The nanobody covers a mixed surface of strands, loops and helices on its target, a DUF600 domain-containing protein from Acinetobacter. Several leucines there offer hydrophobic contact, with charged and polar side chains around them. All structures and binding effects here are computed, and none is measured.

Target sequence: MNFLRKSELINSILQKIASLAVNDWRNIIYYTERLRDNNIGLRNKDTALCWVGDNLKLYTDDYPLRSSMEPYKTINILFEECEKSGDNWCALSLFLDHHGKYSSKFYYEGTPLLNGNDAELSKRLAEINPTENL

Starting nanobody: EVQLLESGGGLVQPGGSLRLSCAASGFIFFLSAMSWVRQAPGKGPEWVSAIDDYGGYTDYADSVKGRFTISRDNSKNTLYLQMNSLRAEDTAVYYCAKVLYYDPRTVLYRGQGTLVTVSS

In silico complex, binder last:
């Protein structure tokens, strides 16, 4: 069933995210956009925010999750299988904490990261974050 | 309220070097693609270089390849352009620009610029 397969792929993505996180991480948002256009082709962008330590300091340096292809490749599989079944999402937010609690949100319209819409991007990042602030 | 403030311009002789800086605020810098754009006196804007949000992908105009290096420090919200082997034709006002990720030649915001003059 597509629901079970979708859940399997999301869990696989979350496991890869956790394995590539910076030491002492507490919270992660992984955010991805996929834009298919008949004239310009497939454009995509993945990004991550990571908070470390008991003070939840935002980590802004490079780390393996920001540069890795592993979550990206599994997300492409999810995107393509969803697309084949008529589930045409264009953005996905994932939240994960160091206790293993997670949430996900699919978006079906708009690619604010690719399009440089800072206000909408910040809104989406806040929507998945339980603390509501970035 | 995107703010981009360029600095480091000045007068330099041909063959010299300069390092430009751009202080950024009012947006999530480490999620943003950035470019340098320049405008010579009496000319239209010219795209110079681009860098992705991580610094892992960079690109350059043919006229500056091998001489200019774009970089960023996301912990300081700062974009850089190292300019080596400067030529008279590099004389321009240099602008730091926040750009579309998939088209780093499309400028969304730019700063006031910093003047670079290459002259004997």
């Amino acid at each position: 069933m597509n629901f079970l397969r979708k859940s399997e792929l999301i869990n696989s993505i979350l496991q890869k995210i956790a394995s590539l996180a910076v030491n002492d991480w507490r919270n992660i948002i992984y955010y991805t956009e996929r834009l298919r256009d008949n004239n310009i082709g497939l454009r995509n962008k993945d990004t991550a925010l990571c908070w470390v330590g008991d003070n939840l300091k935002l980590y802004t340096d490079d780390y393996p999750l920001r540069s890795s292809m592993e979550p990206y490749k599994t997300i492409n599989i999810l995107f393509e299988e969803c697309e084949k079944s008529g589930d045409n999402w264009c953005a996905l937010s994932l939240f994960l904490d160091h206790h293993g609690k997670y949430s996900s949100k699919f978006y079906y319209e708009g690619t604010p990261l690719l399009n440089g819409n800072d206000a909408e991007l910040s809104k989406r990042l806040a929507e998945i974050n339980p603390t509501e602030n970035l | 309220e995107v703010q981009l403030l360029e600095s480091g311009g000045g007068l330099v002789q041909p063959g010299g070097s300069l390092r430009l800086s751009c202080a950024a605020s009012g947006f999530i810098f480490f999620l943003s693609a950035m470019s340098w754009v320049r405008q010579a006196p009496g000319k239209g804007p010219e795209w110079v270089s681009a860098i992705d949000d991580y610094g892992g992908y960079t690109d350059y105009a043919d006229s500056v390849k091998g001489r200019f290096t774009i970089s960023r420090d996301n912990s300081k919200n700062t974009l850089y352009l190292q300019m080596n082997s400067l030529r008279a034709e590099d004389t321009a006002v240099y602008y730091c620009a926040k750009v579309l990720y998939y088209d780093p030649r499309t400028v969304l915001y730019r700063g006031q610029g910093t003047l670079v003059t290459v002259s004997s």

Numbering runs sequentially along each chain, with no antibody scheme. Every mutation is in the binder and is made on the running best, initially the starting nanobody.

## Trial 1: F30S

Binder F30, in CDR1, lies against target L49, L58, T60 and R66, and its backbone hydrogen-bonds to R66. With serine here, binding would probably be compromised. The variant cannot be placed reliably, but serine is presumably too small and polar to cover the two leucines. F30 stays.

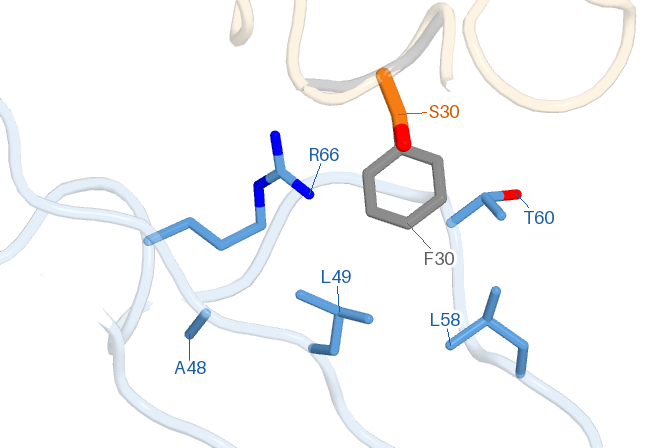
F30S laid onto the earlier design's pose, with the old side chain gray, the new one orange, and target L49, L58, T60 and R66 blue. Dashes in these pictures mark polar contacts in a single prediction; the discussion ignores those that don't recur across predictions.

## Trial 2: Y102W

In CDR3, binder Y102 rests against target R43 and L114. The tryptophan variant's predicted affinity is similar to that of the running best. W102 keeps both contacts and hydrogen-bonds to the L114 backbone, while binder Y54 picks up target D62. These additions apparently bring little net benefit, and Y102 stays.

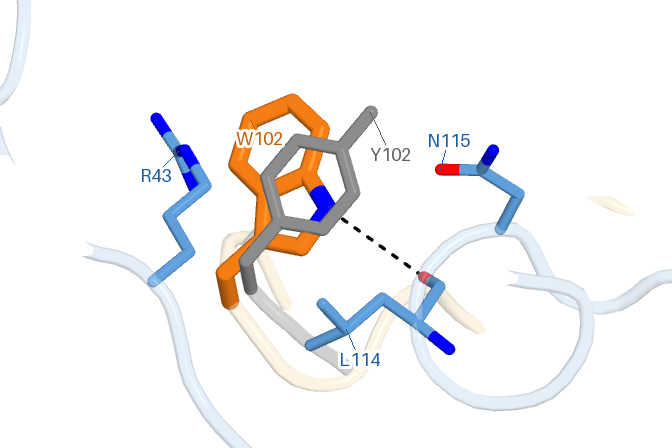
Y102W beside target R43, L114 and N115.

## Trial 3: Y101T

Next door, binder Y101 contacts target K45 and L114. The prediction for threonine is reduced binding, so tyrosine is retained. There is no trustworthy model of the new contacts, though a short, branched side chain probably cannot reach the surface the ring covers.

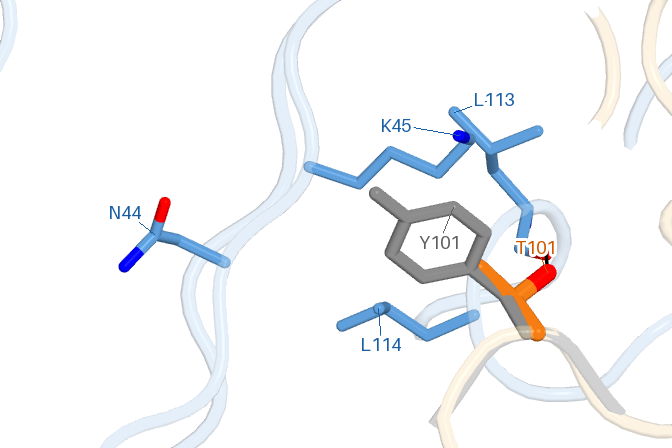
Y101T with target K45, L113 and L114.

## Trial 4: L31Y

Binder L31, in CDR1, sits on the target strand residues T47 and L49. Predicted affinity for L31Y falls in the compromised class. Its binding geometry is uncertain, but a plausible reading is that a spot suited to leucine cannot accommodate a longer ring with a polar tip. L31 stays.

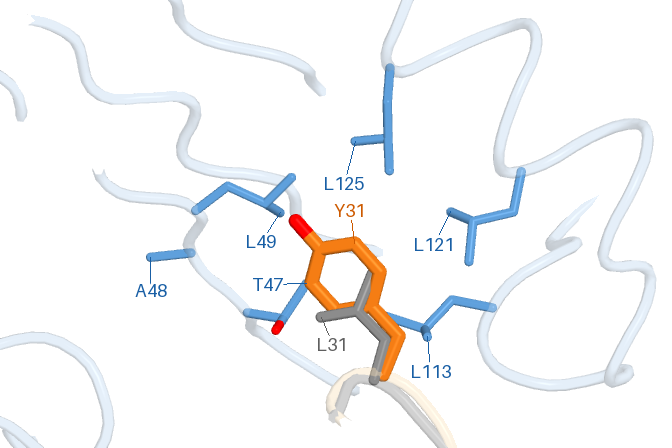
L31Y laid onto the earlier design's pose, near target T47, L49, L113 and L121.

## Trial 5: F27R

Binder F27, also in CDR1, only grazes target D118. Putting arginine here would probably weaken binding, so the mutation is dropped. No dependable pose emerges, and so light an original contact does not explain the loss. The phenylalanine may help shape CDR1, a job that a nearby opposite charge would not equip arginine to do.

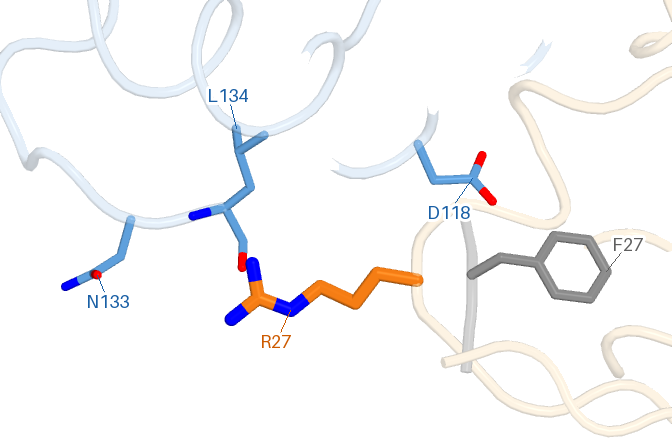
F27R laid onto the earlier design's pose, with target D118, N133 and L134.

## Trial 6: Y54Q

In CDR2, binder Y54 leans on target R66. Against the running best, the glutamine variant has lower predicted affinity. Its contacts are unresolved, but glutamine likely fails to replace the broad, flat face of the ring. Y54 stays.

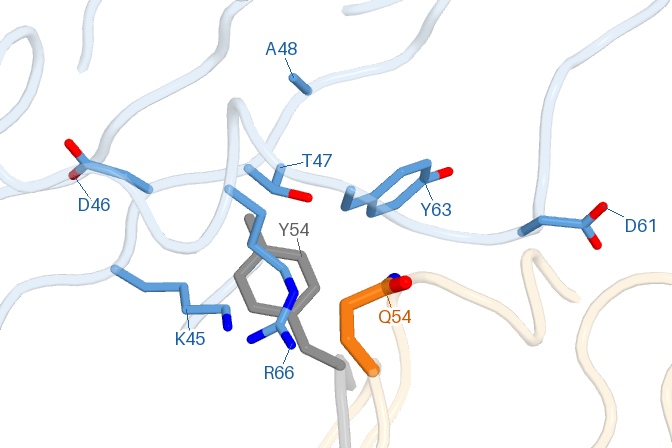
Y54Q among target A48, Y63 and R66.

## Trial 7: Y102D

Aspartate replaces binder Y102, the ring against target R43 and L114. The computed call is greatly enhanced binding. D102 forms a salt bridge with R43, and binder Y54 gains contact with target Y63. Charge pairing seems to serve this arginine much better than either aromatic side chain does, even without the L114 contact. Y102D is carried forward.

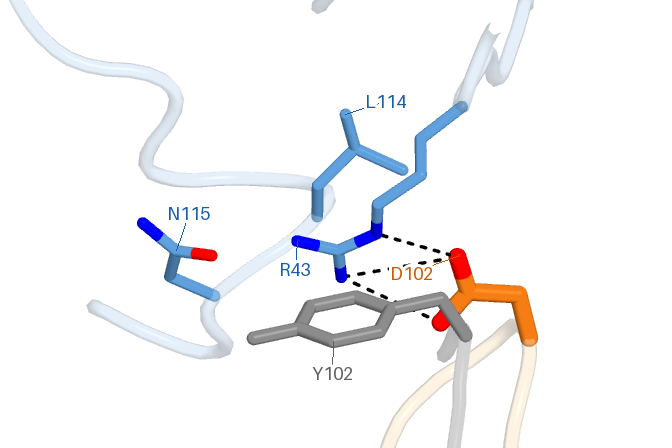
Y102D beside target R43, L114 and N115.

## Trial 8: Y54Q

The glutamine mutation returns with D102 in place. Here binder Y54 hydrogen-bonds to the backbone of target A48 and touches Y63. Modelled affinity is severely compromised, and tyrosine stays. Again the variant has no reliable placement, but a loss in both backgrounds suggests that a flexible amide is a poor substitute for this ring.

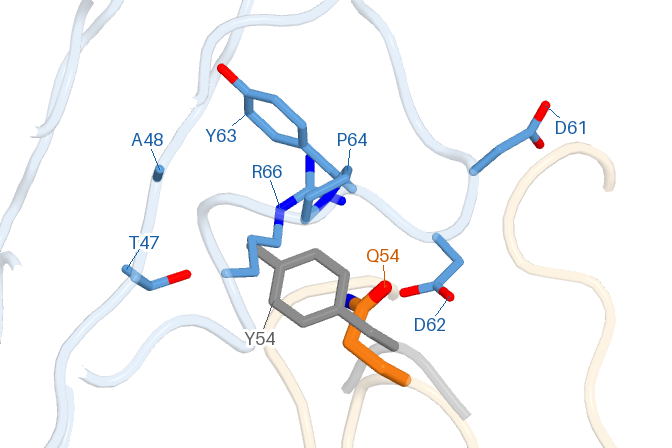
Y54Q with target A48, D62, Y63 and P64.

## Trial 9: F30M

Binder F30 now covers target L49, L58 and T60. With methionine in its place, binding would probably improve. M30 covers the same residues, and its backbone hydrogen-bonds to target R66. Elsewhere, binder Y101 gains target L113, while binder Y54 loses Y63. Methionine is hydrophobic but flexible, so it may settle over the leucines better than a rigid ring. F30M joins Y102D in the running best.

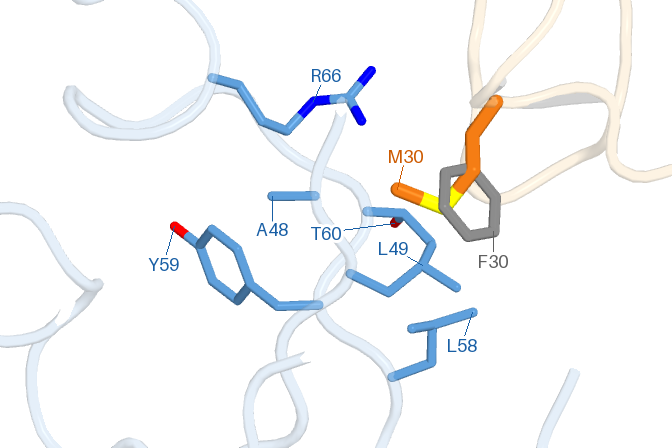
F30M against target L49, L58, T60 and R66.

## Trial 10: Y54F

This mutation removes the hydroxyl from binder Y54, which in the current model contacts target D62 and S67. Predicted affinity is about level with the running best. F54 lies against target R66 instead. Taken with the glutamine results, this suggests that the ring matters more than its hydroxyl. Y54 is kept.

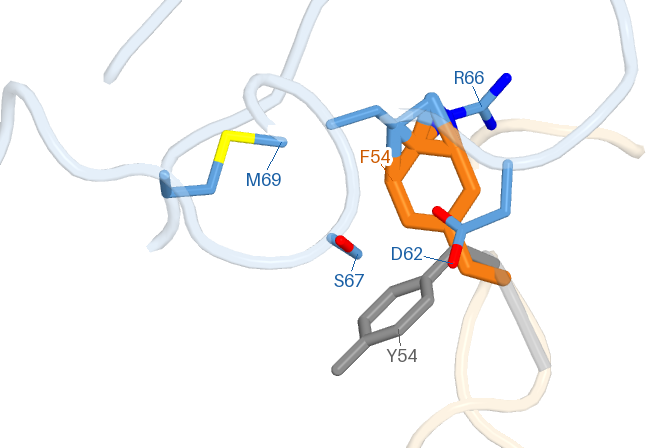
Y54F near target D62, R66 and S67.

## Trial 11: M30Y

Binder M30 contacts target L49, L58 and T60, with a backbone hydrogen bond to R66. Tyrosine here is predicted to reduce binding. Y30 makes all the same contacts, so they do not explain the difference. A stiff ring with a polar tip may simply fit the patch less comfortably. M30 stays.

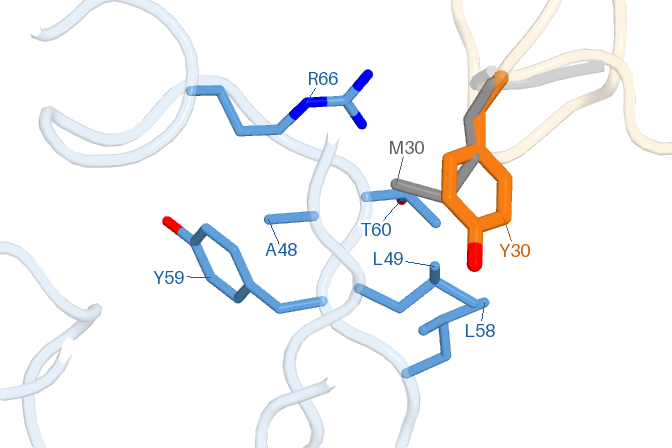
M30Y with target L49, L58, T60 and R66.

## Trial 12: Y101F

Binder Y101 now sits against target K45 and L113, and this mutation removes its hydroxyl. Predicted affinity moves into the improved class. F101 has the same partners, leaving the cause open. One possibility is that the hydroxyl gives up water on binding without gaining a hydrogen bond, a cost phenylalanine avoids. Y101F is carried forward with F30M/Y102D.

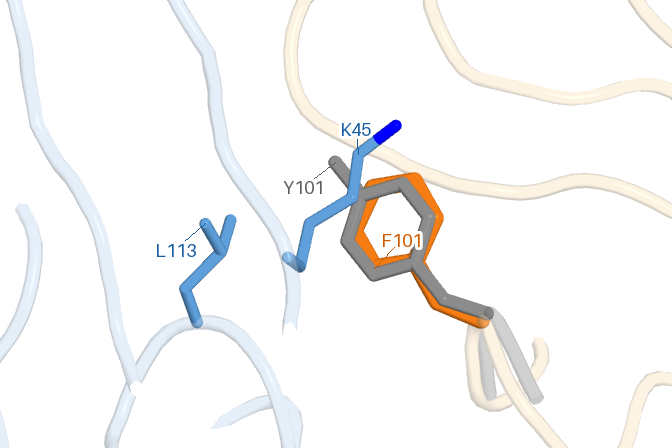
Y101F against target K45 and L113.

## Trial 13: L100V

Binder L100, in CDR3, rests on target N115. Shortening it to valine would probably compromise binding. V100 loses that contact and only brushes target R43 and L114, so leucine's extra reach appears useful. L100 stays.

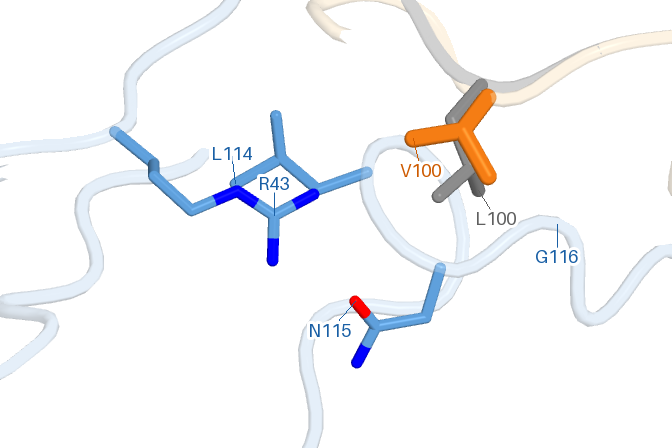
L100V near target R43, L114 and N115.

## Trial 14: F101W

Tryptophan enlarges binder F101, which contacts target K45 and L113. The variant's expected affinity is lower than that of the running best. W101 keeps K45 and hydrogen-bonds to the backbone of target N44, but loses L113. The new bond probably does not repay the lost hydrophobic contact, and F101 stays.

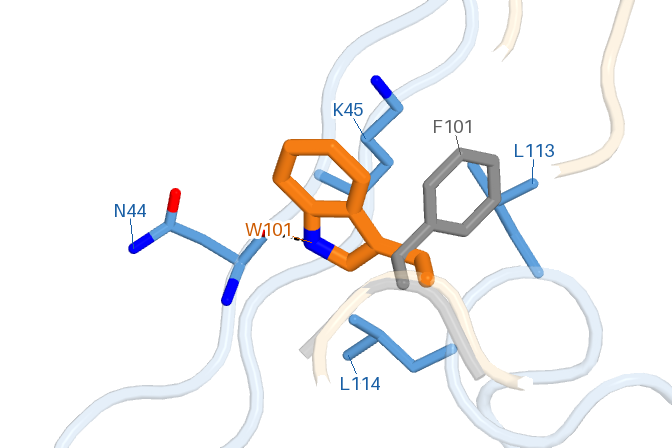
F101W with target N44, K45 and L113.

## Trial 15: Y54E

In the running best, binder Y54 hydrogen-bonds to the backbone of target A48 and nestles against D62, Y63 and P64. The call for glutamate is a large predicted drop in binding. E54 trades those contacts for one with target R66, and binder D53 loses its hydrogen bond to target T47. Losing the ring likely hurts, and extra negative charge near binder D53 and target D62 may add to the cost. Y54 stays.

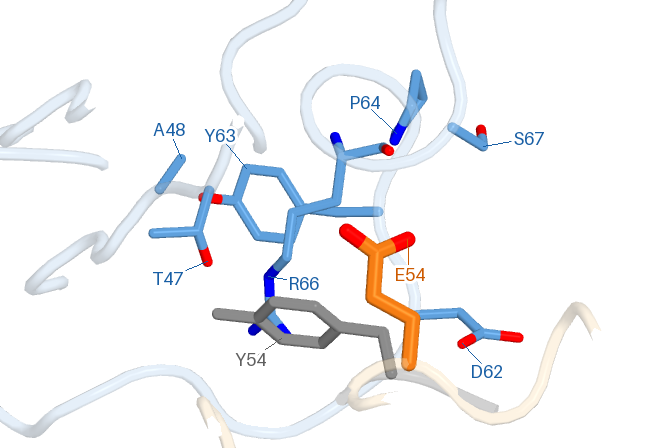
Y54E among target T47, A48, D62, Y63, P64 and R66.

## Trial 16: D53S

Binder D53, in CDR2, forms a salt bridge with target K45 and a hydrogen bond with T47. With serine, computed affinity is heavily compromised. The new geometry is unclear, but serine has neither the charge nor the reach of aspartate, which probably accounts for the loss. D53 is retained.

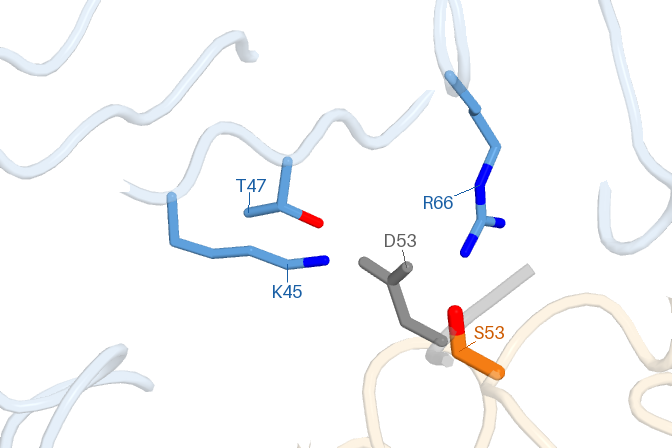
D53S beside target K45, T47 and R66.

## What the predictions favor

The best design overall is F30M/Y101F/Y102D. It is predicted to bind far better than the start, and its interface is modelled with confidence.

Final nanobody: EVQLLESGGGLVQPGGSLRLSCAASGFIFMLSAMSWVRQAPGKGPEWVSAIDDYGGYTDYADSVKGRFTISRDNSKNTLYLQMNSLRAEDTAVYYCAKVLFDDPRTVLYRGQGTLVTVSS

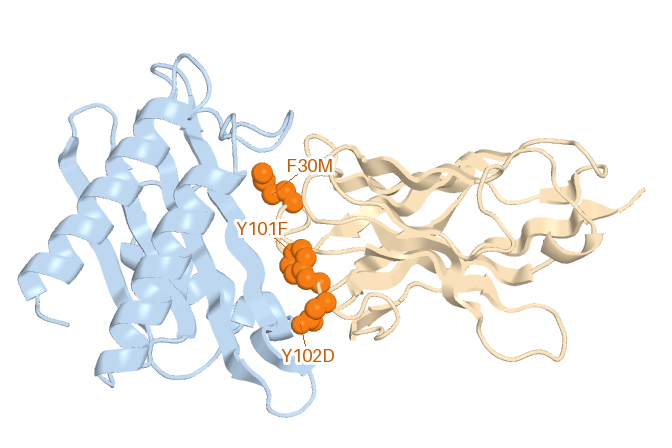
The whole final complex, with the target pale blue, the binder pale orange, and the F30M/Y101F/Y102D side chains as orange spheres.

The predictions favor specific charge pairs: binder D102 with target R43, and binder D53 with target K45, supported by a hydrogen bond to T47. Binder K98 also pairs with target D118, though no trial tests it.

Around these pairs, they favor hydrophobic side chains of matching size. In CDR1, that means flexible M30 over target L49, L58 and T60, L31 on target T47 and L49, and keeping F27. In CDR3, it means L100 reaching target N115 and F101 against target K45 and L113. Binder position 54 does best with an aromatic ring, either tyrosine or phenylalanine.

On the binder, the predictions argue against small polar residues at 30, 53 and 101, glutamine or glutamate at 54, arginine at 27 and valine at 100. They also disfavor tyrosine at 30 or 31 and tryptophan at 101, even though that tryptophan brings a new hydrogen bond.